The starting design is a 69-residue minibinder that lays its second and third helices against a cytochrome c domain-containing protein from Pseudomonadota. Every structure and binding effect described here is computed, not measured.

Target: MKRSFARFAALGGLCFSLPGYAQMGMMGPGHMMMGMSMVRHHFVMANGIDPQYASAENPLQPSQPNLLSGKRLFEQNCARCHGPRGLGDGPDGKNLTPRPANIAAVSKMPMASDGYLLWTISEGGVPVGSAMPPFKGALREEDIWKIITYVRSL

Starting binder: DPAEVNAKADAVFDLMTPAQQEYYLDFRGFVRDTLAKTKSEADRAKLRSRYRTYGLQLVEEVRREAAAQ

Backbone model:
């Protein structure tokens, strides 16, 4: 008896509101997990972090001068894609696939050691096929550490 | 060893956020599948070591977050 009423109402109300899209969590090529596409994470699991970077440790303390310098460098070099708070929402990144990472979230991940972050910024997206530019030729390593120090504060 | 990491992560699975759960399940599946395809014993040992390192760090982070809130 109730089979007719439930089928009509449920199907008519939901079939074009795309409930499968919402429940699948946007599983397409732009899918992000914990603020990142999993391509770099899988690369590291299969291959390790590039040995030139893997044991690196940030020599800087999160002092106010280092944080202010890092913030300035981040705004100049990163924020156009990653947004001013590092959320991956910058205007120059909105059409990229994969999207720019949510750096504030990624920097808290277990895999995101200092070596991981130095590698990611230095070599950019080339190892993993993303559009992030490499910064090793544009910034001194000390300046990349200042960016990392600031990113850790987000 | 993957079994050790899986046991510890499974023990705290209900403390994980939905995002951490999705990450862990992807992570575990990728490591299993990559081990099945990796013939070099040295590369298999490195993959197991990386899984242990990052898997236990995730477990530690989940426990720390649960204790804080």
């Amino acid at each position: 008896m109730k089979r007719s009423f439930a089928r009509f109402a449920a199907l008519g109300g939901l079939c074009f509101s795309l409930p499968g899209y919402a429940q699948m969590g946007m599983m397409g090529p732009g899918h992000m997990m914990m603020g990142m596409s999993m391509v770099r994470h899988h690369f590291v699991m299969a291959n390790g972090i590039d040995p030139q970077y893997a044991s690196a440790e940030n020599p800087l303390q999160p002092s106010q001068p280092n944080l202010l310098s890092g913030k300035r460098l981040f705004e100049q070099n990163c924020a156009r894609c990653h947004g001013p708070r590092g959320l991956g929402d910058g205007p120059d990144g909105k059409n990229l696939t994969p999207r720019p990472a949510n750096i504030a979230a990624v920097s808290k991940m277990p895999m995101a050691s200092d070596g991981y972050l130095l590698w990611t910024i230095s070599e950019g997206g080339v190892p993993v096929g993303s559009a992030m530019p490499p910064f090793k030729g544009a910034l001194r390593e000390e300046d990349i550490w200042k960016i990392i120090t600031y990113v850790r504060s987000l | 060893d993957p079994a050790e990491v899986n046991a510890k992560a499974d023990a705290v699975f209900d403390l994980m956020t939905p995002a951490q759960q999705e990450y862990y399940l992807d992570f575990r599946g990728f490591v299993r599948d990559t081990l099945a395809k990796t013939k070099s014993e040295a590369d298999r040992a490195k993959l197991r070591s990386r899984y242990r390192t990052y898997g236990l760090q995730l477990v530690e982070e989940v426990r720390r977050e649960a204790a804080a809130q």

On helix 2 of the binder, E22, Y23 and D26 hydrogen-bond to target H31, H41 and H42 respectively. Binder F27, F30, L47, R50 and Y54 gather around target M45, which lies in a helix, while binder Y54 and Q57 reach a target loop at P110. Each mutant is compared with the parent, the best design up to that point.

## Mutant 1: F27L

Binder F27, on helix 2, lies against target H41 and M45. Does F27L make this binder stickier to the target?

Result: Yes, it is predicted to be much stickier, and F27L is carried forward. Leucine keeps target M45 and trades H41 for M111. Binder Q20 now meets target M109, while binder Y23 reaches target P110 and hydrogen-bonds to the backbone of M111. Removing the bulky ring probably lets helix 2 settle against this loop.

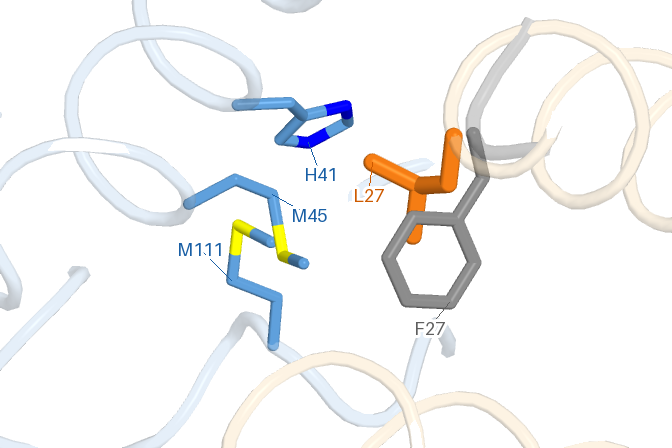
F27L beside target H41, M45 and M111, with the old side chain gray, the new one orange and target residues blue. The close-ups each come from a single predicted structure, whose polar contacts are dashed; the text counts only contacts that most of the models share.

## Mutant 2: Q20N+L25I

Both sites are on helix 2, where Q20 rests on target M109 and L25 has no regular partner. What's the likely effect of Q20N+L25I?

Result: Likely a large loss in binding. The shorter asparagine only grazes target M109, I25 finds no partner, and the binder moves, breaking its Y23 hydrogen bond to target M111. Lost reach at position 20 is plausible, but either mutation could contribute.

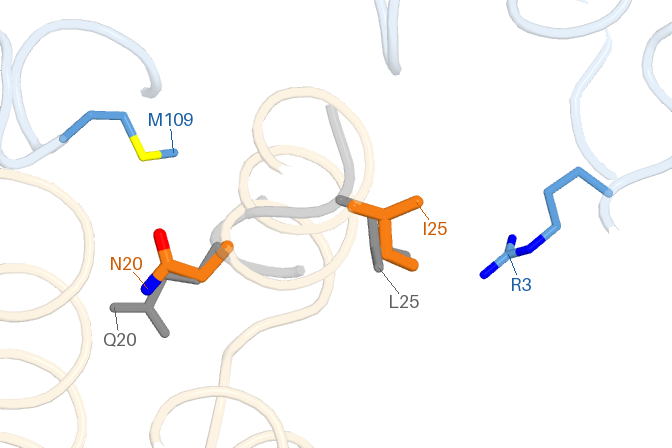
Q20N+L25I with target R3 and M109.

## Mutant 3: Q20M

Here Q20, the neighbor of target M109, changes alone. Does Q20M bring about stronger binding than the parent's?

Result: No, predicted binding weakens sharply. Methionine hardly reaches target M109, and binder Y23 again loses its backbone hydrogen bond. Since both a shorter amide and a long nonpolar chain appear in losing mutants, the site may need glutamine's length and polar tip together.

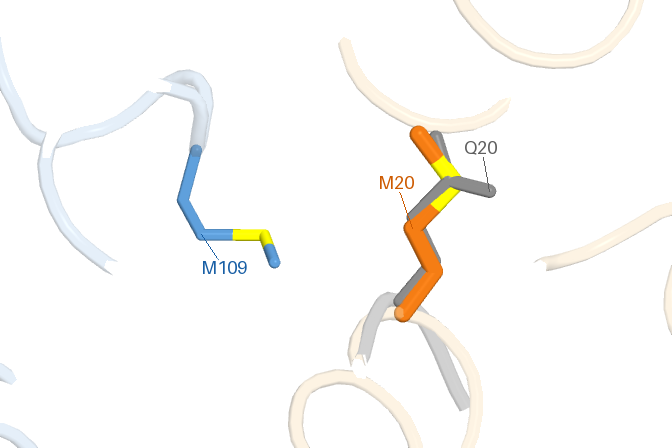
Q20M with target M109.

## Mutant 4: D26H+V31I

On helix 2, D26 touches target M38 and hydrogen-bonds to H42, while V31 just brushes target M45. Does D26H+V31I make the binder stickier?

Result: No, it is predicted to be far less sticky. No reliable placement emerges, so new contacts cannot be read. Replacing a small carboxylate with a ring may spoil the pairing with target H42, though V31I could share the blame.

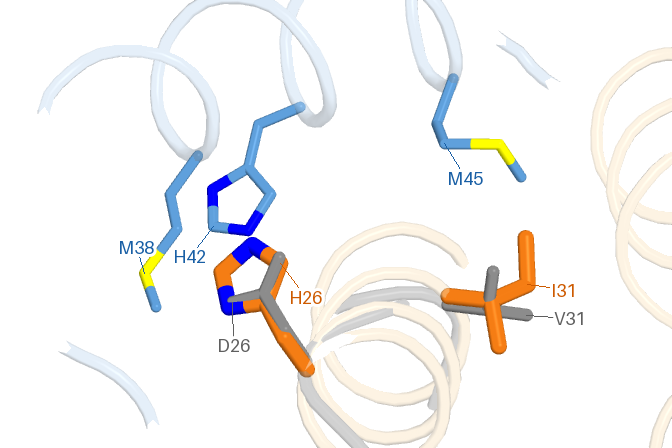
D26H+V31I laid onto the parent's pose, with target M38, H42 and M45.

## Mutant 5: F30M+L58F

Binder F30 covers target H42, M45 and A46, and L58, on helix 3, leans on target P110. What's the likely effect of F30M+L58F?

Result: Likely a loss in binding. The methionine gives up target A46, the phenylalanine leaves P110, and the repositioned binder loses loop contacts at Q20 and Y23. Both substitutes are hydrophobic, so shape may be the problem at either site.

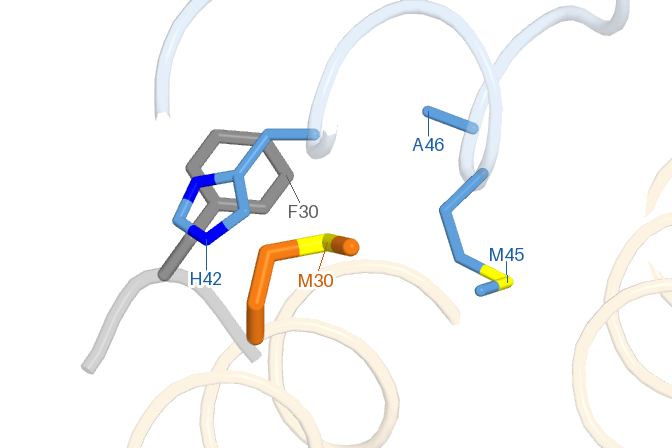
F30M with target H42, M45 and A46.

## Mutant 6: L58V

Now only L58, which touches target P110, is replaced. Does L58V bring about stronger binding?

Result: No, computed binding weakens greatly. Valine loses target P110, the binder shifts, and its Q20 and Y23 lose the same loop contacts. Valine is probably too short, and phenylalanine also misses the proline, suggesting that leucine's particular shape fits here.

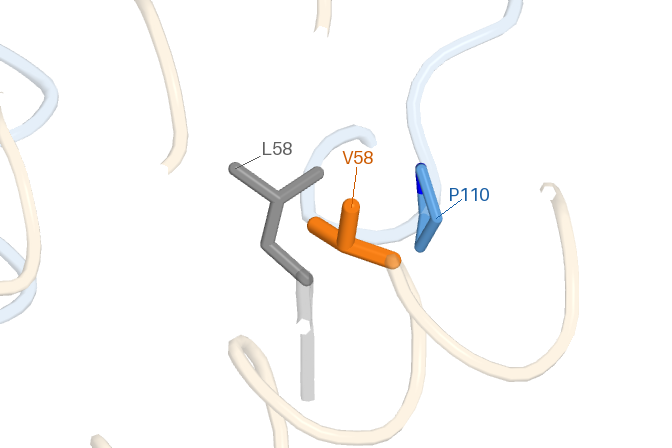
L58V with target P110.

## Mutant 7: D26E+F30L

Binder D26 hydrogen-bonds to target H42, which F30 also touches along with M45 and A46. Does D26E+F30L make the binder stickier?

Result: No, much less sticky in the prediction. The binder moves, its E26 keeps target M38 but loses H42, and its L30 loses target A46. The extra methylene may misplace the carboxylate despite the unchanged charge, although the missing ring could matter too.

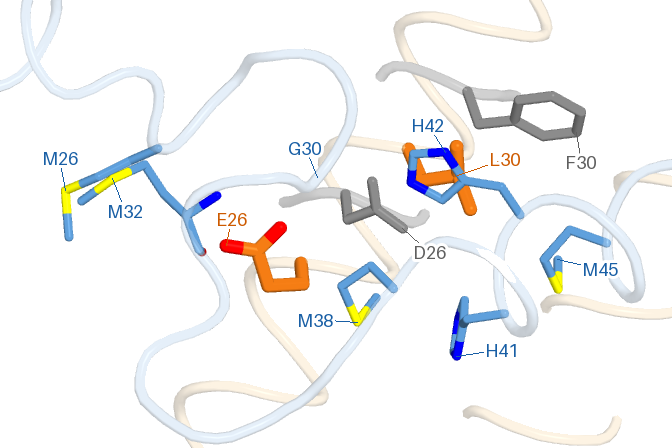
D26E+F30L with target residues including M38, H41, H42 and M45.

## Mutant 8: Y23T+L25F

Binder Y23 spans target H41 and M109 to M111, hydrogen-bonding to the M111 backbone, whereas L25 has no lasting contact. What's the likely effect of Y23T+L25F?

Result: Likely a heavy loss in binding. Threonine retains only target M109, and the phenylalanine merely skims target K2. Threonine seems too short to bridge helix and loop, though its effect is not isolated.

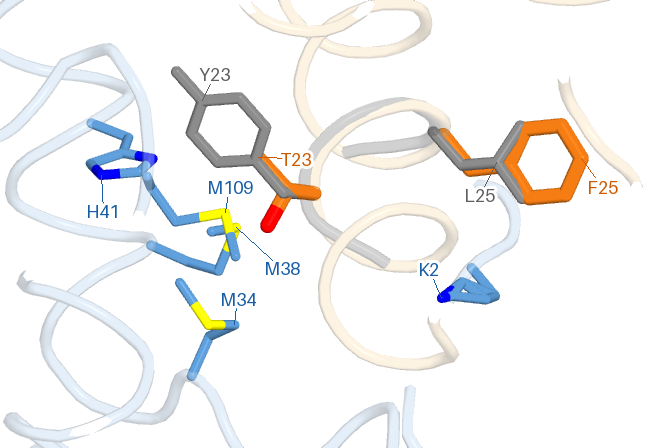
Y23T+L25F with target K2, M34, M38, H41 and M109.

## Mutant 9: L27F+R50N

Binder L27 touches target M45 and M111. On helix 3, R50 hydrogen-bonds to the backbone of target M45 and A46 and lies along N47 and G48. Does L27F+R50N bring about stronger binding?

Result: No, modelled binding falls steeply. Asparagine bonds to the backbone of target V44 and M45 instead, and the binder moves, losing the loop contacts that came with L27. Restoring phenylalanine could explain much of this, leaving the cost of R50N uncertain.

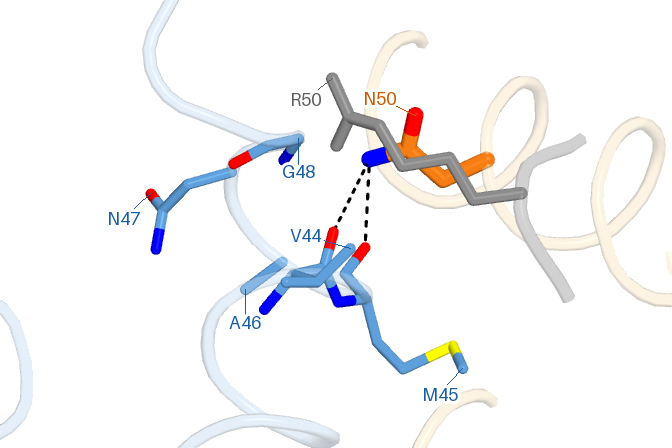
R50N with target V44 through G48.

## Mutant 10: L27I

The leucine between target M45 and M111 becomes its isomer. Does L27I make the binder stickier?

Result: No, it is expected to be far less sticky. Isoleucine keeps target M45 but meets M38 in place of M111, and binder Q20 and Y23 lose their loop contact and backbone hydrogen bond respectively. With size unchanged, branching close to the backbone is the probable trouble.

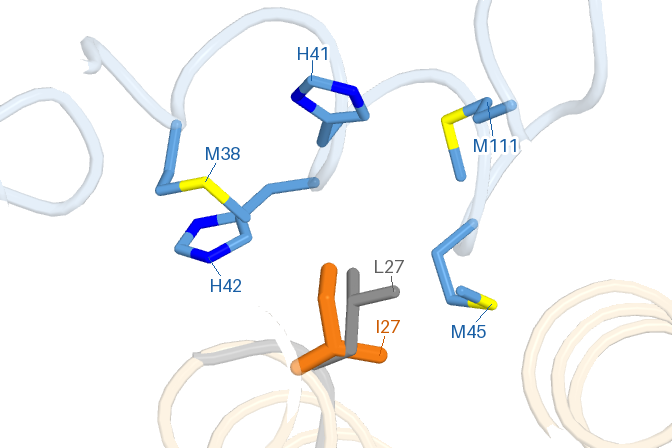
L27I with target M38, H41, H42, M45 and M111.

## Mutant 11: F30Q+Y51L

Binder F30 sits over target H42, M45 and A46, and Y51, on helix 3, also touches target M45. What's the likely effect of F30Q+Y51L?

Result: Likely a major loss in binding. The mutant has no dependable modelled position on the target. Removing both rings may strip too much cover from target M45, but their shares cannot be separated.

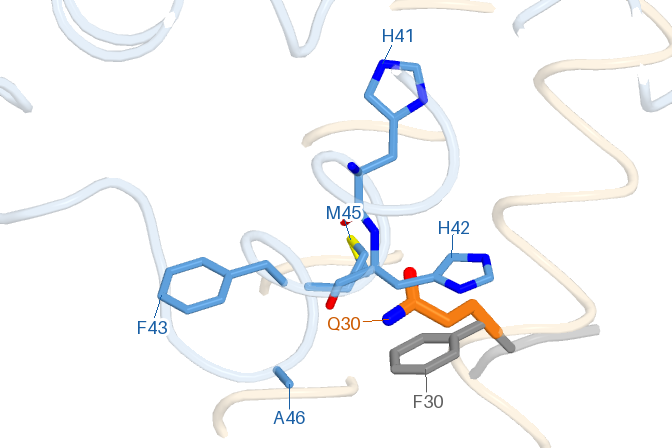
F30Q laid onto the parent's pose, with target H41, H42, F43, M45 and A46.

## Mutant 12: F30Y+R32S

Binder F30 contacts target H42, M45 and A46, while R32, also on helix 2, has no regular target partner. Does F30Y+R32S bring about stronger binding?

Result: Yes, stronger binding is predicted, and both mutations join F27L in the parent. Tyrosine keeps a ring on target H42 and M45 but lets go of A46, serine stays out of contact, and binder E22 gains target M32. These contacts do not clearly explain the gain, and neither mutation can be credited alone.

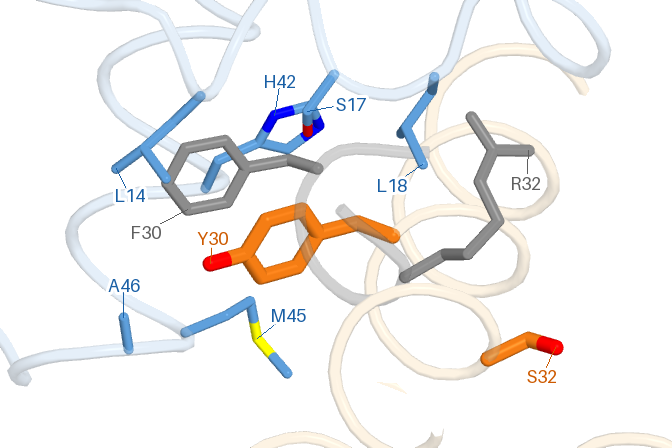
F30Y+R32S with target L14, S17, L18, H42, M45 and A46.

## Mutant 13: Y23W

In this parent, Y23 touches target M34, H41 and M109 to M111, and bonds to the M111 backbone. Does Y23W make the binder stickier?

Result: No, it is predicted to be much less sticky. Tryptophan still touches the loop but hydrogen-bonds to target H41 instead. The binder shifts, and its L27 loses target M111. Aromatic bulk is apparently not enough without tyrosine's well-placed hydroxyl.

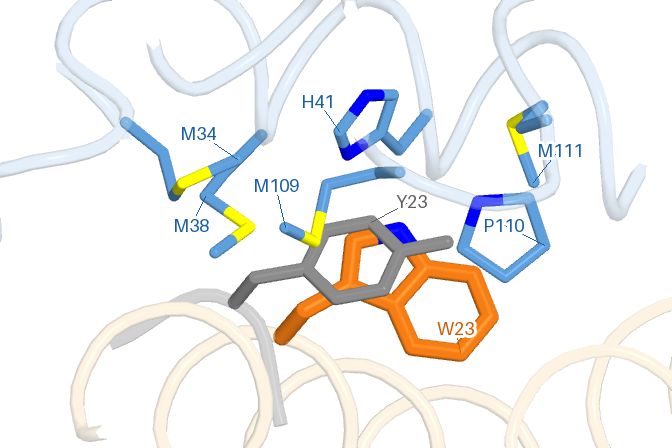
Y23W with target M34, M38, H41, M109, P110 and M111.

## Mutant 14: L25M

Binder L25 makes no consistent contact with the target. What's the likely effect of L25M?

Result: Likely no real change, so the parent stays. Methionine reaches target Y21, but the binder moves and its E22 loses target M38. The gain and loss may offset each other.

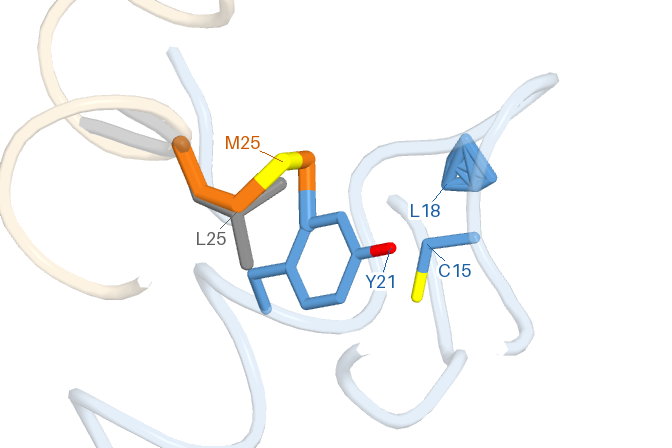
L25M with target C15, L18 and Y21.

## Mutant 15: L25I+Y51F

Binder L25 is unengaged, and Y51 rests against target M45. Does L25I+Y51F bring about stronger binding?

Result: No, predicted binding drops a long way. Isoleucine stays unengaged, phenylalanine scarcely meets target M45, and the binder changes position. The lost hydroxyl may matter, but isoleucine also suits helices less well than leucine, and neither mutation is tested alone.

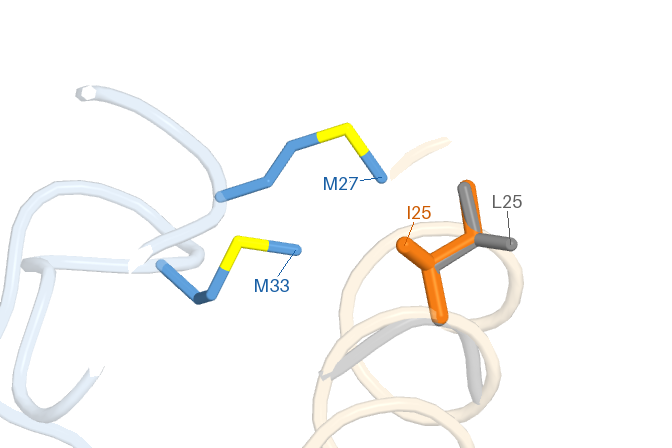
L25I with target M27 and M33.

## Mutant 16: D33L

Binder D33, on helix 2, has no regular target partner. Does D33L make the binder stickier?

Result: No, it is about equally sticky in the model, and D33 is kept. Leucine finds no partner either, so the added hydrophobic surface presumably has nothing to act on.

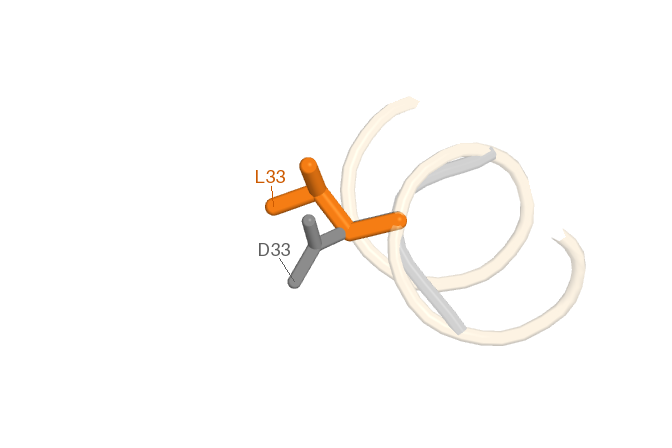
D33L, with no target residue close enough to be drawn.

## Mutant 17: Y30N+R50V

Binder Y30 lies on target H42 and M45, and R50 bonds to the backbone of target M45 and A46. What's the likely effect of Y30N+R50V?

Result: Likely a severe loss in binding, with no trustworthy arrangement of the complex. Asparagine lacks the broad ring and valine's side chain cannot donate hydrogen bonds, so either could undermine the hold around target M45.

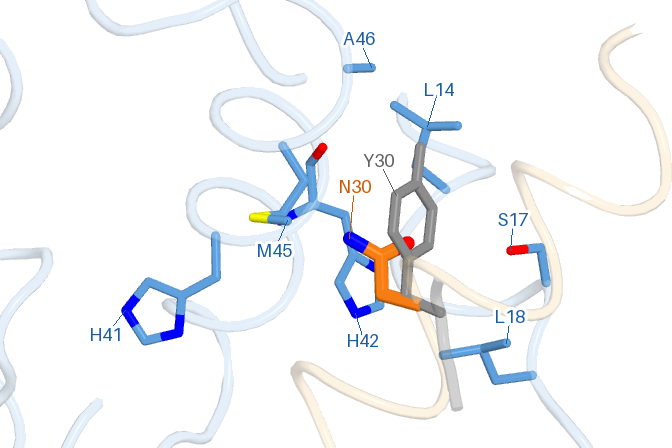
Y30N laid onto the parent's pose, with target residues including H41, H42, M45 and A46.

## Mutant 18: E22S

Binder E22 touches target M32, M33, M34 and M38, hydrogen-bonding to the backbone of M33 and M34. Does E22S bring about stronger binding?

Result: No, computed binding weakens. Serine touches only target G30, and binder Y23 loses target M34. A long side chain ending in a carboxylate probably helps hold this methionine-rich stretch in place.

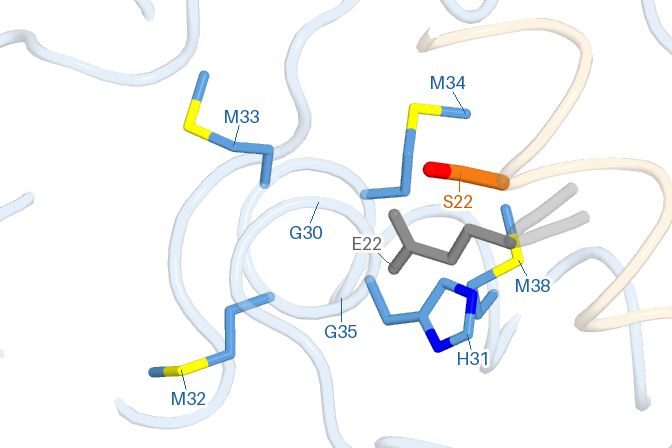
E22S with target G30 through G35 and M38.

## Mutant 19: Q57I

On helix 3, Q57 sits against target P110. Does Q57I make the binder stickier?

Result: No, it is predicted to be far less sticky. Isoleucine still touches the proline, but the binder shifts, its Q20 loses target M109, and its E22 loses the bond to target M33. The stiff, branched side chain may hold the helix at a poorer angle.

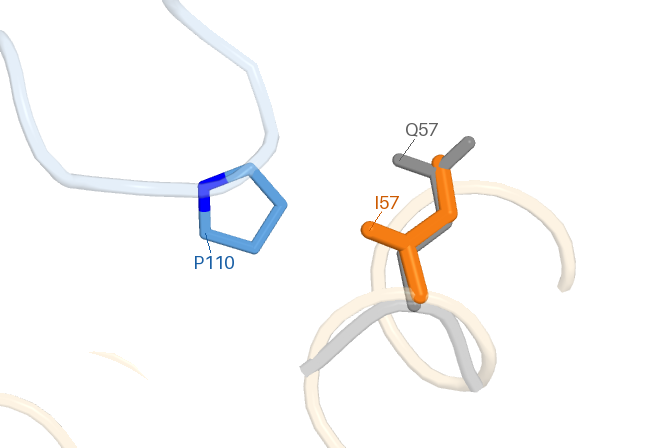
Q57I with target P110.

## What the target wants

The best design is mutant 12, which carries F27L+F30Y+R32S and is predicted to bind much better than the start.

Final binder: DPAEVNAKADAVFDLMTPAQQEYYLDLRGYVSDTLAKTKSEADRAKLRSRYRTYGLQLVEEVRREAAAQ

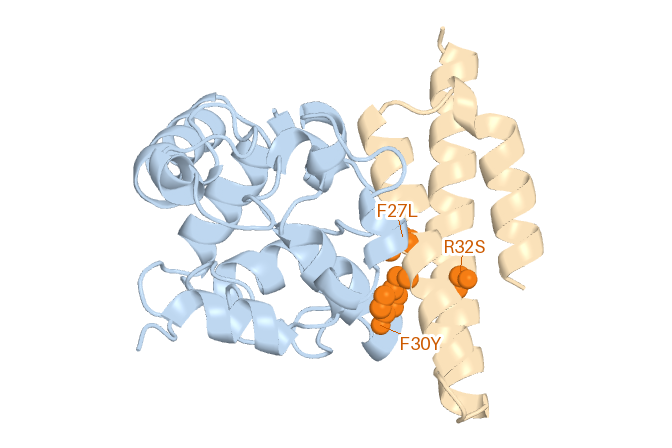
The final complex, with the target pale blue, the binder pale orange and side chains that differ from the start as orange spheres.

The predictions favor a binder that surrounds target M45 while holding the M109 to M111 loop. Around M45, the binder's L27, Y30, L47, R50, Y51 and Y54 carry the interface. Leucine is clearly preferred at 27, over both phenylalanine and isoleucine. An aromatic ring at 30, arginine at 50 and tyrosine at 51 also look favorable, though that evidence comes from paired mutations. Binder L47 and Y54 remain untested.

At the loop, the predictions favor binder Y23, whose hydrogen bond to the target M111 backbone disappears in many weaker mutants, supported by glutamine at 20 and 57 and leucine at 58. Acidic side chains complete the binder's interface: E22 for the backbone of target M33 and M34 and, less certainly, D26 for target H42.

The predictions argue against shortening side chains that reach the target, putting beta-branched residues at 27, 57 or 58, or replacing the glutamines with nonpolar residues simply because their partners are nonpolar. Outside the interface, methionine at 25 and leucine at 33 are tolerated but bring no predicted gain.